Designing a minibinder against a bacterial STAS/SEC14 domain-containing protein

Target sequence: MMEVIEDLPDGVVGIASKGRITKADYDKIVIPTIEGALKTHDKISVLFHLEDIEGMELSAMWEDTAFGLKHWSDFKRLALVSDVEWVSGMTAFFGWMIPAEVKTFKEKDVAAAREWVCTGH

Starting binder: SLEDELEERRKELIDAAVGKNEFIIDFYLENMRDDDLSREEILEEGEEFLEEAEDIIDDIIEEEAEEALAQ

The two are predicted to dock like this:
């Protein structure tokens, strides 16, 4: 289940997720939200808050990677907040493939993540 | 040369995509087996991802080449 995080500066998109992450979540929430913001901004920053994640569909893992690559130059900063170790491992490869700054944070550090991802906005 | 630099960068991006694909497959087979896919199907989907990623990487390299030549 995914929801858009409100009260973020213009040019910063926030997405919160719980439970199992599916390809449908990407098609219905992630892709439209990010592409919508890119209609009015050349580069955006994204905050992913992944709370109580129970798993992720295999197709969602690959779609996340392909979508991020497709927009490789459209991201300024990507912040991932989660206590789930495999989520952090999945994200680390993204920093090698795109020029955006990518950081992971623990749940206790969500305020720092929010501040960091909003820097320069 | 610019051509050599772009080829090296293309290879680096492909190597990263291959590494990501291997990580996903290994992680899924060890930790998250609740999809109804066989091992063979998982490997085939990984190959489809790599083909898509290579196409996207080729677009990235072409865009970088165009920007460098415009300078």
């Amino acid at each position: 289940m995914m929801e858009v995080i409100e009260d973020l500066p213009d040019g910063v998109v926030g997405i919160a997720s719980k439970g199992r992450i599916t390809k449908a979540d990407y098609d219905k929430i992630v892709i439209p939200t990010i592409e919508g913001a890119l209609k009015t901004h050349d580069k955006i920053s994204v905050l992913f808050h992944l709370e109580d994640i129970e798993g992720m569909e295999l197709s969602a893992m690959w779609e996340d990677t392909a979508f991020g690559l497709k927009h490789w130059s459209d991201f300024k900063r990507l912040a991932l907040v989660s206590d789930v170790e495999w989520v952090s491992g999945m994200t680390a490869f993204f920093g090698w493939m795109i020029p955006a700054e990518v950081k992971t944070f623990k749940e206790k550090d969500v305020a720092a993540a929010r501040e960091w991802v909003c820097t320069g906005h | 040369s610019l051509e050599d630099e772009l080829e090296e960068r293309r290879k680096e991006l492909i190597d990263a995509a291959v590494g990501k694909n291997e990580f996903i497959i290994d992680f899924y087979l060890e930790n998250m087996r609740d999809d109804d896919l066989s091992r063979e199907e998982i490997l085939e989907e990984g190959e489809e991802f790599l083909e898509e990623a290579e196409d996207i990487i080729d677009d990235i390299i072409e865009e970088e080449a165009e920007e460098a030549l415009a300078q």

Every structure and outcome here comes from computation, and none from measurement.

1. The first mutant is I24→L + I25→L. Both isoleucines lie in the binder's helix 1 against target W62, and I24 also touches target M61. Predicted affinity falls, so the starting design remains the incumbent. No reliable binding arrangement emerges, which suggests that side-chain shape matters here beyond hydrophobicity.

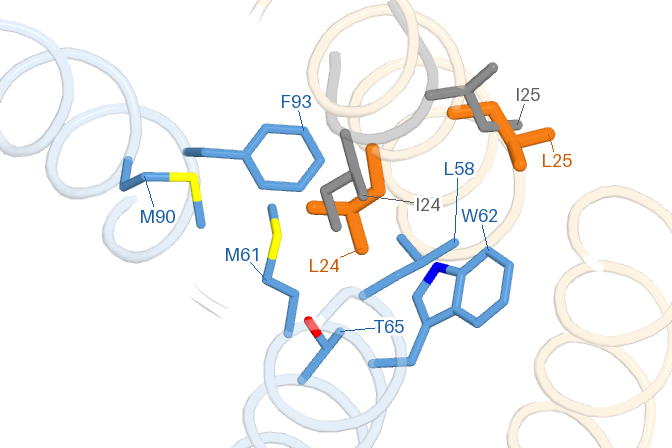
I24→L + I25→L near target M61 and W62, with old side chains gray, new ones orange and target residues blue. The close-ups each come from a single predicted structure, whose polar contacts are dashed; the text counts only contacts that most of the models share.

2. In E12→N + N21→R + F27→V, binder E12 has no stable contact, N21 hydrogen-bonds to target W62, and F27 touches target M61 and W86. The predicted effect is positive, and this mutant becomes the incumbent. R21 lies against target W62 and V27 keeps target W86. Binder N31 now reaches W86, and binder E45 hydrogen-bonds to W62, so a better fit around both tryptophans may be responsible.

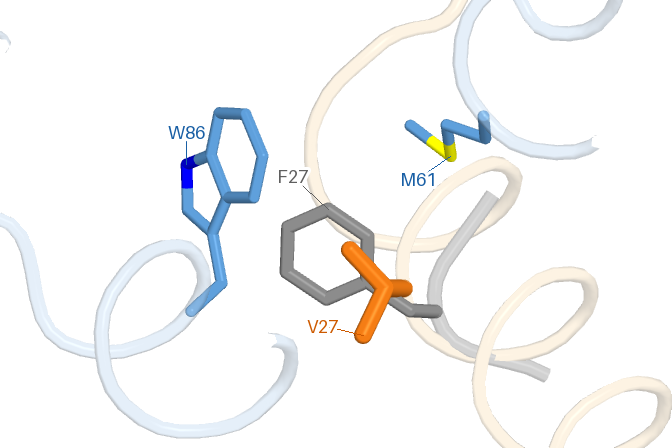
F27→V beside target M61 and W86.

3. K20→F + I24→L + N31→M replaces a lysine that hydrogen-bonds to target T65 and touches F93, the isoleucine on target M61 and W62, and the asparagine on target W86. Predicted affinity falls sharply. The binder cannot be placed reliably, as in mutant 1, casting suspicion on the shared I24→L without isolating it.

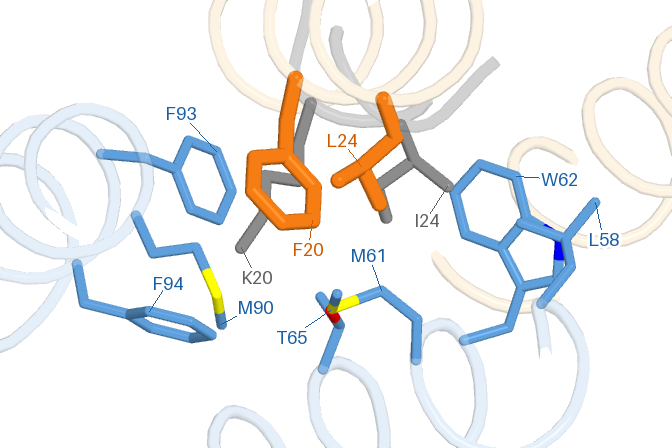
K20→F + I24→L near target M61, W62, T65 and F93.

4. Next is A17→V + E40→D + L43→Y. Binder A17 grazes target M97, while E40 and L43, in helix 2, make no lasting contact. Predicted affinity is essentially unchanged, and the incumbent stays. V17 brushes target L69, and binder R9 and L13 reach target M97, apparently to little benefit.

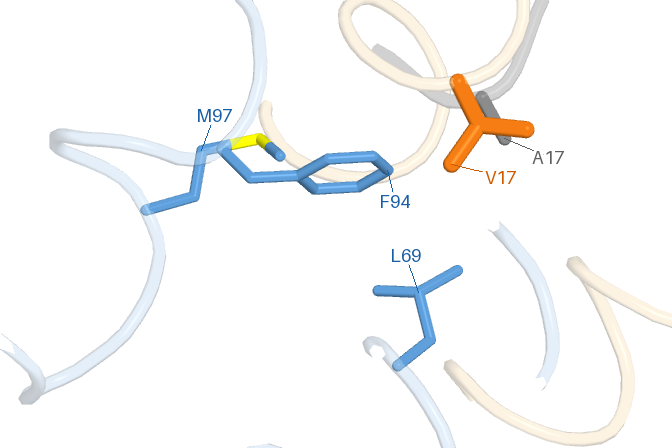
A17→V near target L69, F94 and M97.

5. E45→Q + E64→L changes two helix 2 glutamates, the first hydrogen-bonded to target W62 and the second resting on target W72. Predicted affinity rises, and both mutations are kept. The contacts are the same and do not explain the gain, though uncharged side chains may be cheaper to bury against tryptophan.

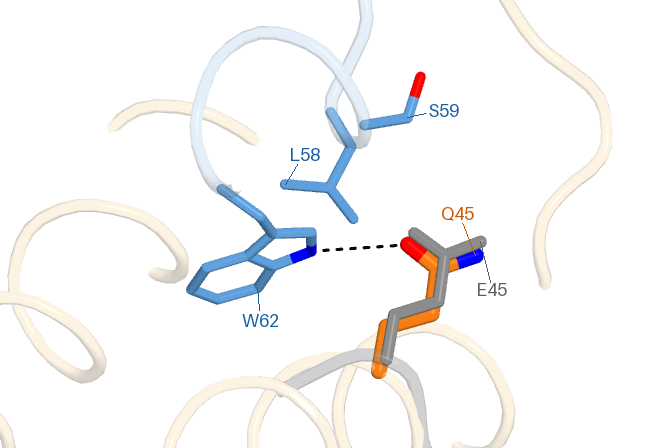
E45→Q near target L58, S59 and W62.

6. In F23→Y + A53→M + E62→A, binder F23 covers target G89, M90 and F93, A53 just reaches target L69, and E62 has no stable partner. The predicted effect is positive, and all three mutations carry forward. Y23 keeps those contacts and adds a hydrogen bond to the target's W86 backbone, while M53 spans target T65, A66 and L69. The new hydroxyl, the fuller packing or both may help.

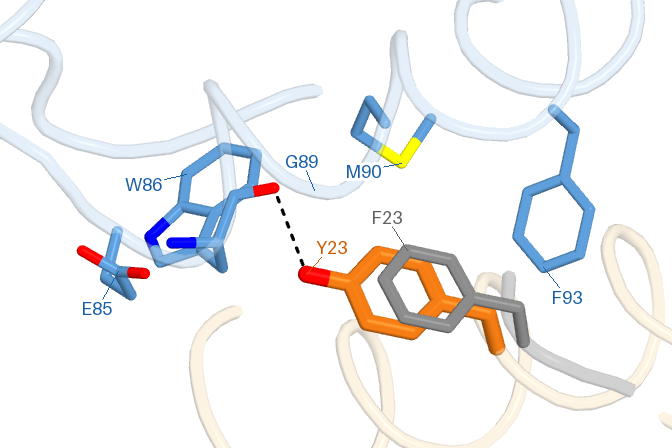
F23→Y among target W86, G89, M90 and F93.

7. I42→K + E52→D alters an isoleucine against target L58 and a glutamate skimming target A66. The predicted effect is strongly negative. With no dependable complex to inspect, one possible cause is the charge placed beside the hydrophobic L58.

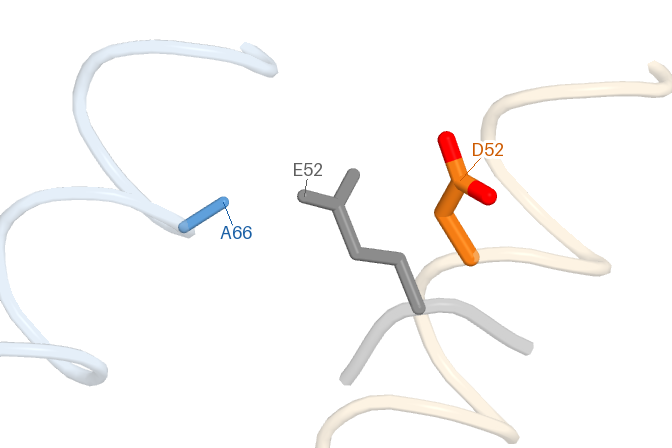
E52→D near target A66, with the mutant overlaid on the incumbent's pose.

8. Before D34→I + I57→T + I60→H, the binder's loop residue D34 forms a salt bridge with target R20. Both isoleucines touch target L69, and I60 also meets target W72. Predicted affinity falls steeply. I34 trades the salt bridge for target G55, T57 only grazes L69, and H60 keeps just W72. Binder M32 and E63 also lose contacts, so the damage is probably spread across the interface.

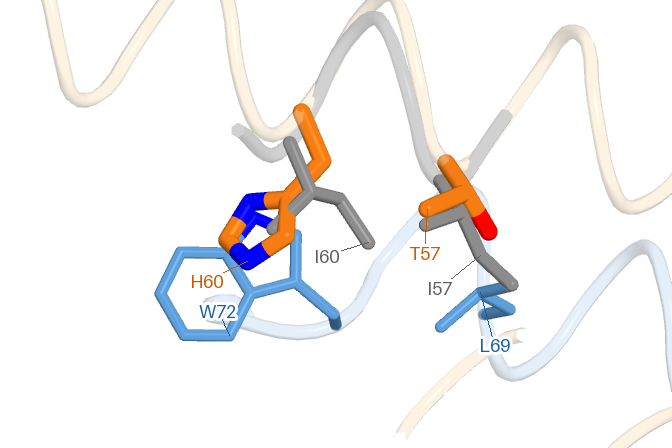
I57→T + I60→H beside target L69 and W72.

9. A16→R + Y28→F + M53→N changes the partners of target M97, of L58, and of the T65, A66 and L69 patch, respectively. A large fall in predicted affinity follows. The binder's placement is too uncertain to read contacts from, but arginine and asparagine plausibly suit these mostly nonpolar sites poorly.

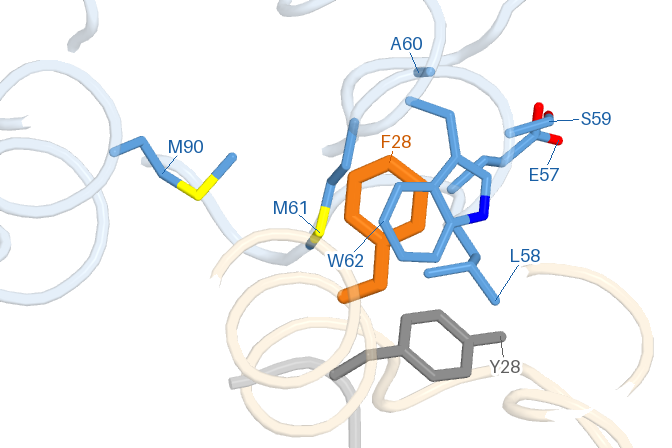
Y28→F near target L58 and M61, with the mutant overlaid on the incumbent's pose.

10. In L37→K + M53→F, the loop leucine touches target L58, and the methionine covers target T65, A66 and L69. The predicted effect is negative. K37 scarcely reaches L58. F53 adds target W62, but binder F49 loses T65, and binder I57 and I60 lose L69. The rigid ring may crowd out its neighbors.

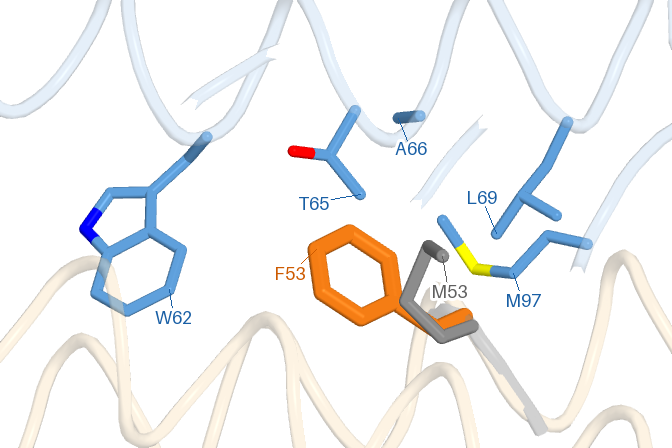
M53→F among target W62, T65, A66 and L69.

11. N31→M + L37→Y + I60→Y acts on a light contact with target W86, a contact with target L58, and a bridge between target L69 and W72. Predicted affinity falls markedly. M31 and Y37 keep their partners, but Y60 loses L69 and binder I56 loses target K70. Tyrosine may fit poorly at this end of helix 2.

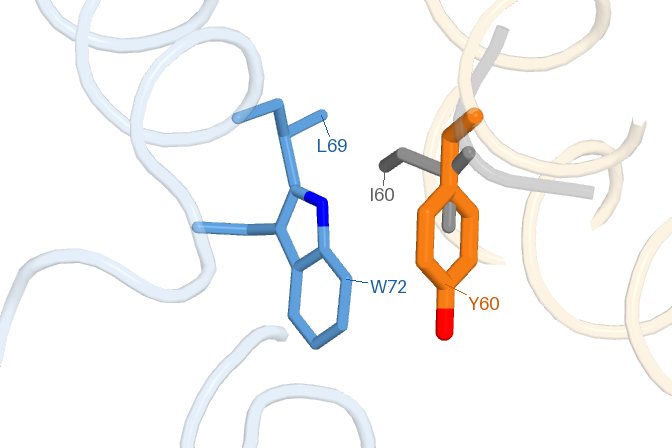
I60→Y beside target L69 and W72.

12. In I24→V + I42→F + E52→K, the incumbent's I24 touches target M61, W62 and M90, I42 meets target L58, and E52 skims target A66. The predicted effect is heavily negative. F42 keeps L58 and K52 settles against A66, but V24 loses M90 and binder I25 loses W62. Valine may be too short to fill this site.

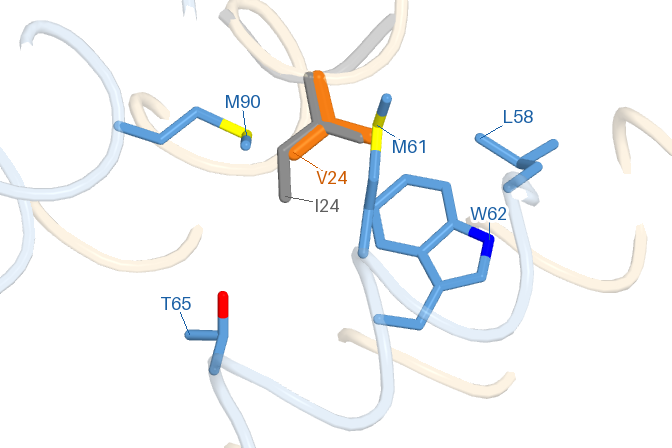
I24→V among target M61, W62 and M90.

13. F49→L + E63→K replaces a ring lying on target W62 and T65 and a glutamate hydrogen-bonded to target W72. Predicted affinity falls. L49 keeps both partners, K63 has none, and contacts shift elsewhere. Lysine cannot accept a hydrogen bond from the tryptophan's NH, which may explain part of the loss.

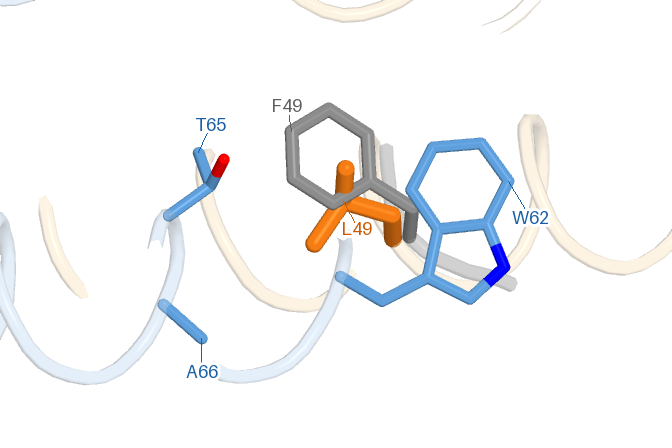
F49→L near target W62, T65 and A66.

14. Consider M32→W + Q45→Y + M53→L. Loop residue M32 nestles among target G55, M56, M61 and W86, Q45 hydrogen-bonds to target W62, and M53 spans target T65, A66 and L69. Predicted affinity falls a long way. W32 gains target E54 but loses M56 and M61, Y45 leaves W62 for target L58, and L53 misses L69. The flexible methionines probably fit where stiffer or branched residues cannot.

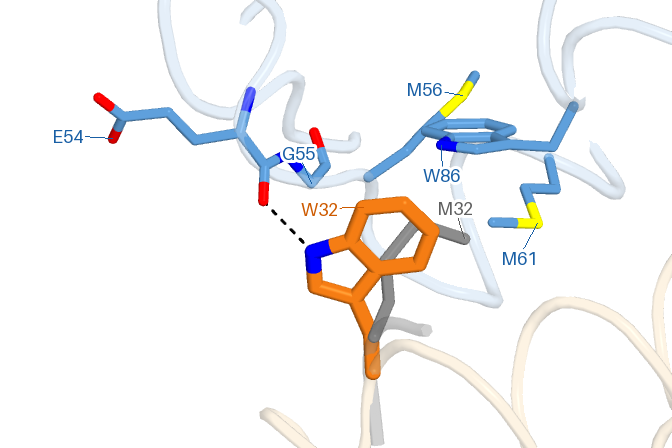
M32→W among target E54, G55, M56, M61 and W86.

15. A16→V + R21→L + Y28→L changes helix 1 residues touching target M97, W62 and L58, respectively. The predicted effect is strongly negative. Those contacts persist and others appear, including a salt bridge from binder K20 to target D64. However, binder Y23 loses its hydrogen bond and binder I25 loses W62, which may outweigh the additions.

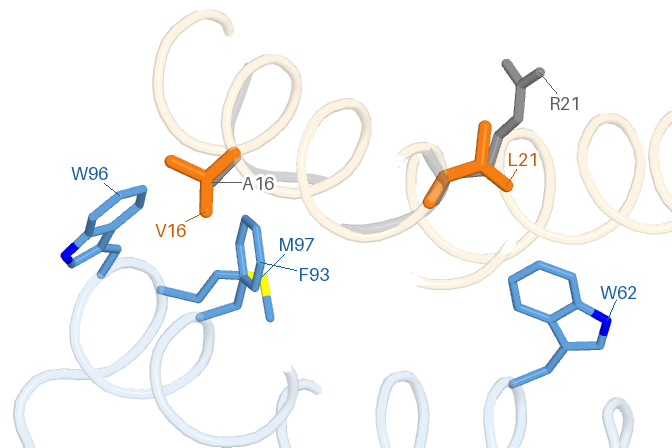
A16→V + R21→L near target W62, W96 and M97.

16. In K20→I + I42→D + I60→V, the lysine touches target T65, M90 and F93 and hydrogen-bonds to M90's backbone. I42 meets target L58, and I60 target L69 and W72. Predicted affinity falls sharply. I20 loses M90, V60 loses L69, and D42 sets a charge against L58. Any of these could be costly.

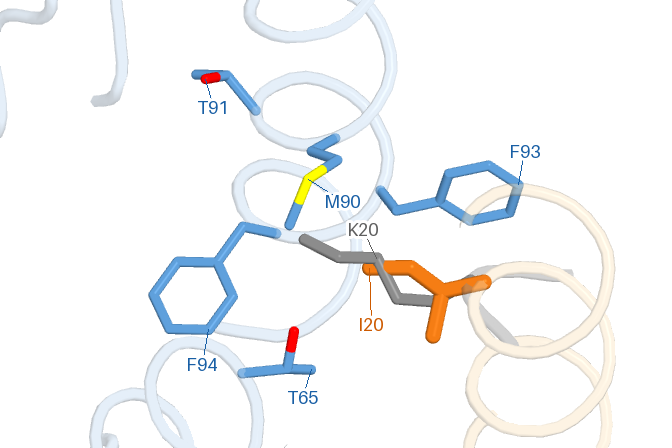
K20→I near target T65, M90 and F93.

17. N31→S + M32→A + I42→L alters the asparagine grazing target W86, the methionine among target G55, M56, M61 and W86, and the isoleucine on target L58. The predicted effect is negative. S31 rests on W86 and L42 keeps L58, but A32 retains only W86, and binder E63 loses its hydrogen bond. Alanine probably leaves the methionine's pocket underfilled.

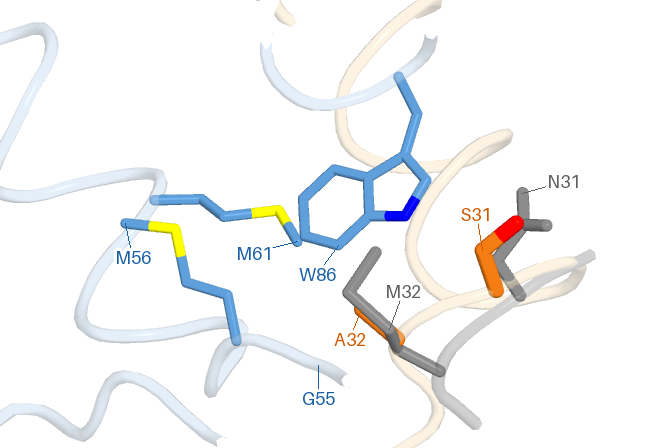
N31→S + M32→A near target G55, M56, M61 and W86.

18. In Y23→Q + I56→R + I60→T, the tyrosine hydrogen-bonds to the target's W86 backbone and covers G89, M90 and F93. I56 touches target A66, L69 and K70, and I60 target L69 and W72. The fall in predicted affinity is large. Q23 bonds to G89's backbone instead and loses F93, R56 keeps only A66, and T60 only W72. Binder E63's hydrogen bond also disappears. Lost nonpolar packing on both helices is a likely cause.

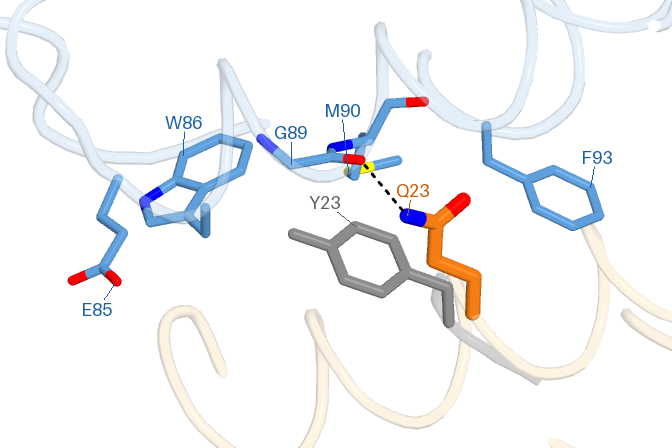
Y23→Q among target W86, G89, M90 and F93.

The best design overall is mutant 6, carrying E12→N + N21→R + F23→Y + F27→V + E45→Q + A53→M + E62→A + E64→L. Its interface is modelled with confidence, and its predicted affinity is far above the starting binder's.

Final binder: SLEDELEERRKNLIDAAVGKREYIIDVYLENMRDDDLSREEILEQGEEFLEEMEDIIDDIIAELAEEALAQ

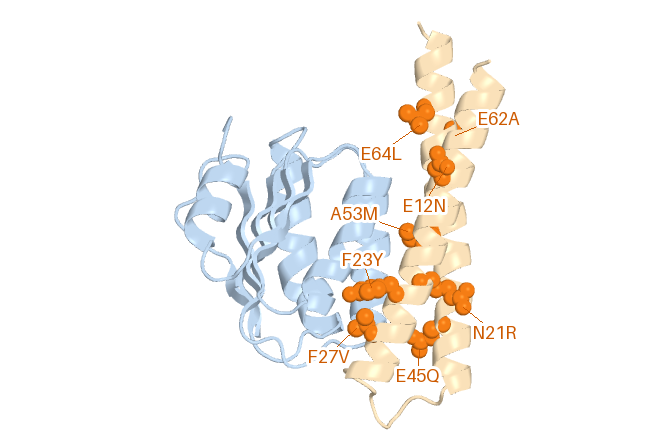
The final complex, with the target pale blue, the binder pale orange and side chains that differ from the start as orange spheres.

The predictions favor a closely fitted hydrophobic face with a few polar anchors, although mutations always come in groups, so each position's preference is inferred. On helix 1, they favor isoleucine at 24 against target M61, W62 and M90, with lysine at 20 and tyrosine at 23, which combine packing with hydrogen bonds to the target's backbone. In the loop, they favor flexible methionine at 32 reaching target M56 and M61, and aspartate at 34 opposite target R20.

On helix 2, the favored residues are isoleucine at 42 for target L58, phenylalanine at 49 for target W62, and methionine at 53 with isoleucines at 56, 57 and 60 around target L69. Neutral glutamine at 45 and leucine at 64 suit target W62 and W72, with a hydrogen-bond acceptor at 63 for W72.

The predictions disfavor charges against target L58, lost packing on target L69, and reshaped side chains at binder positions 24, 32 and 60, even when the replacement is also hydrophobic.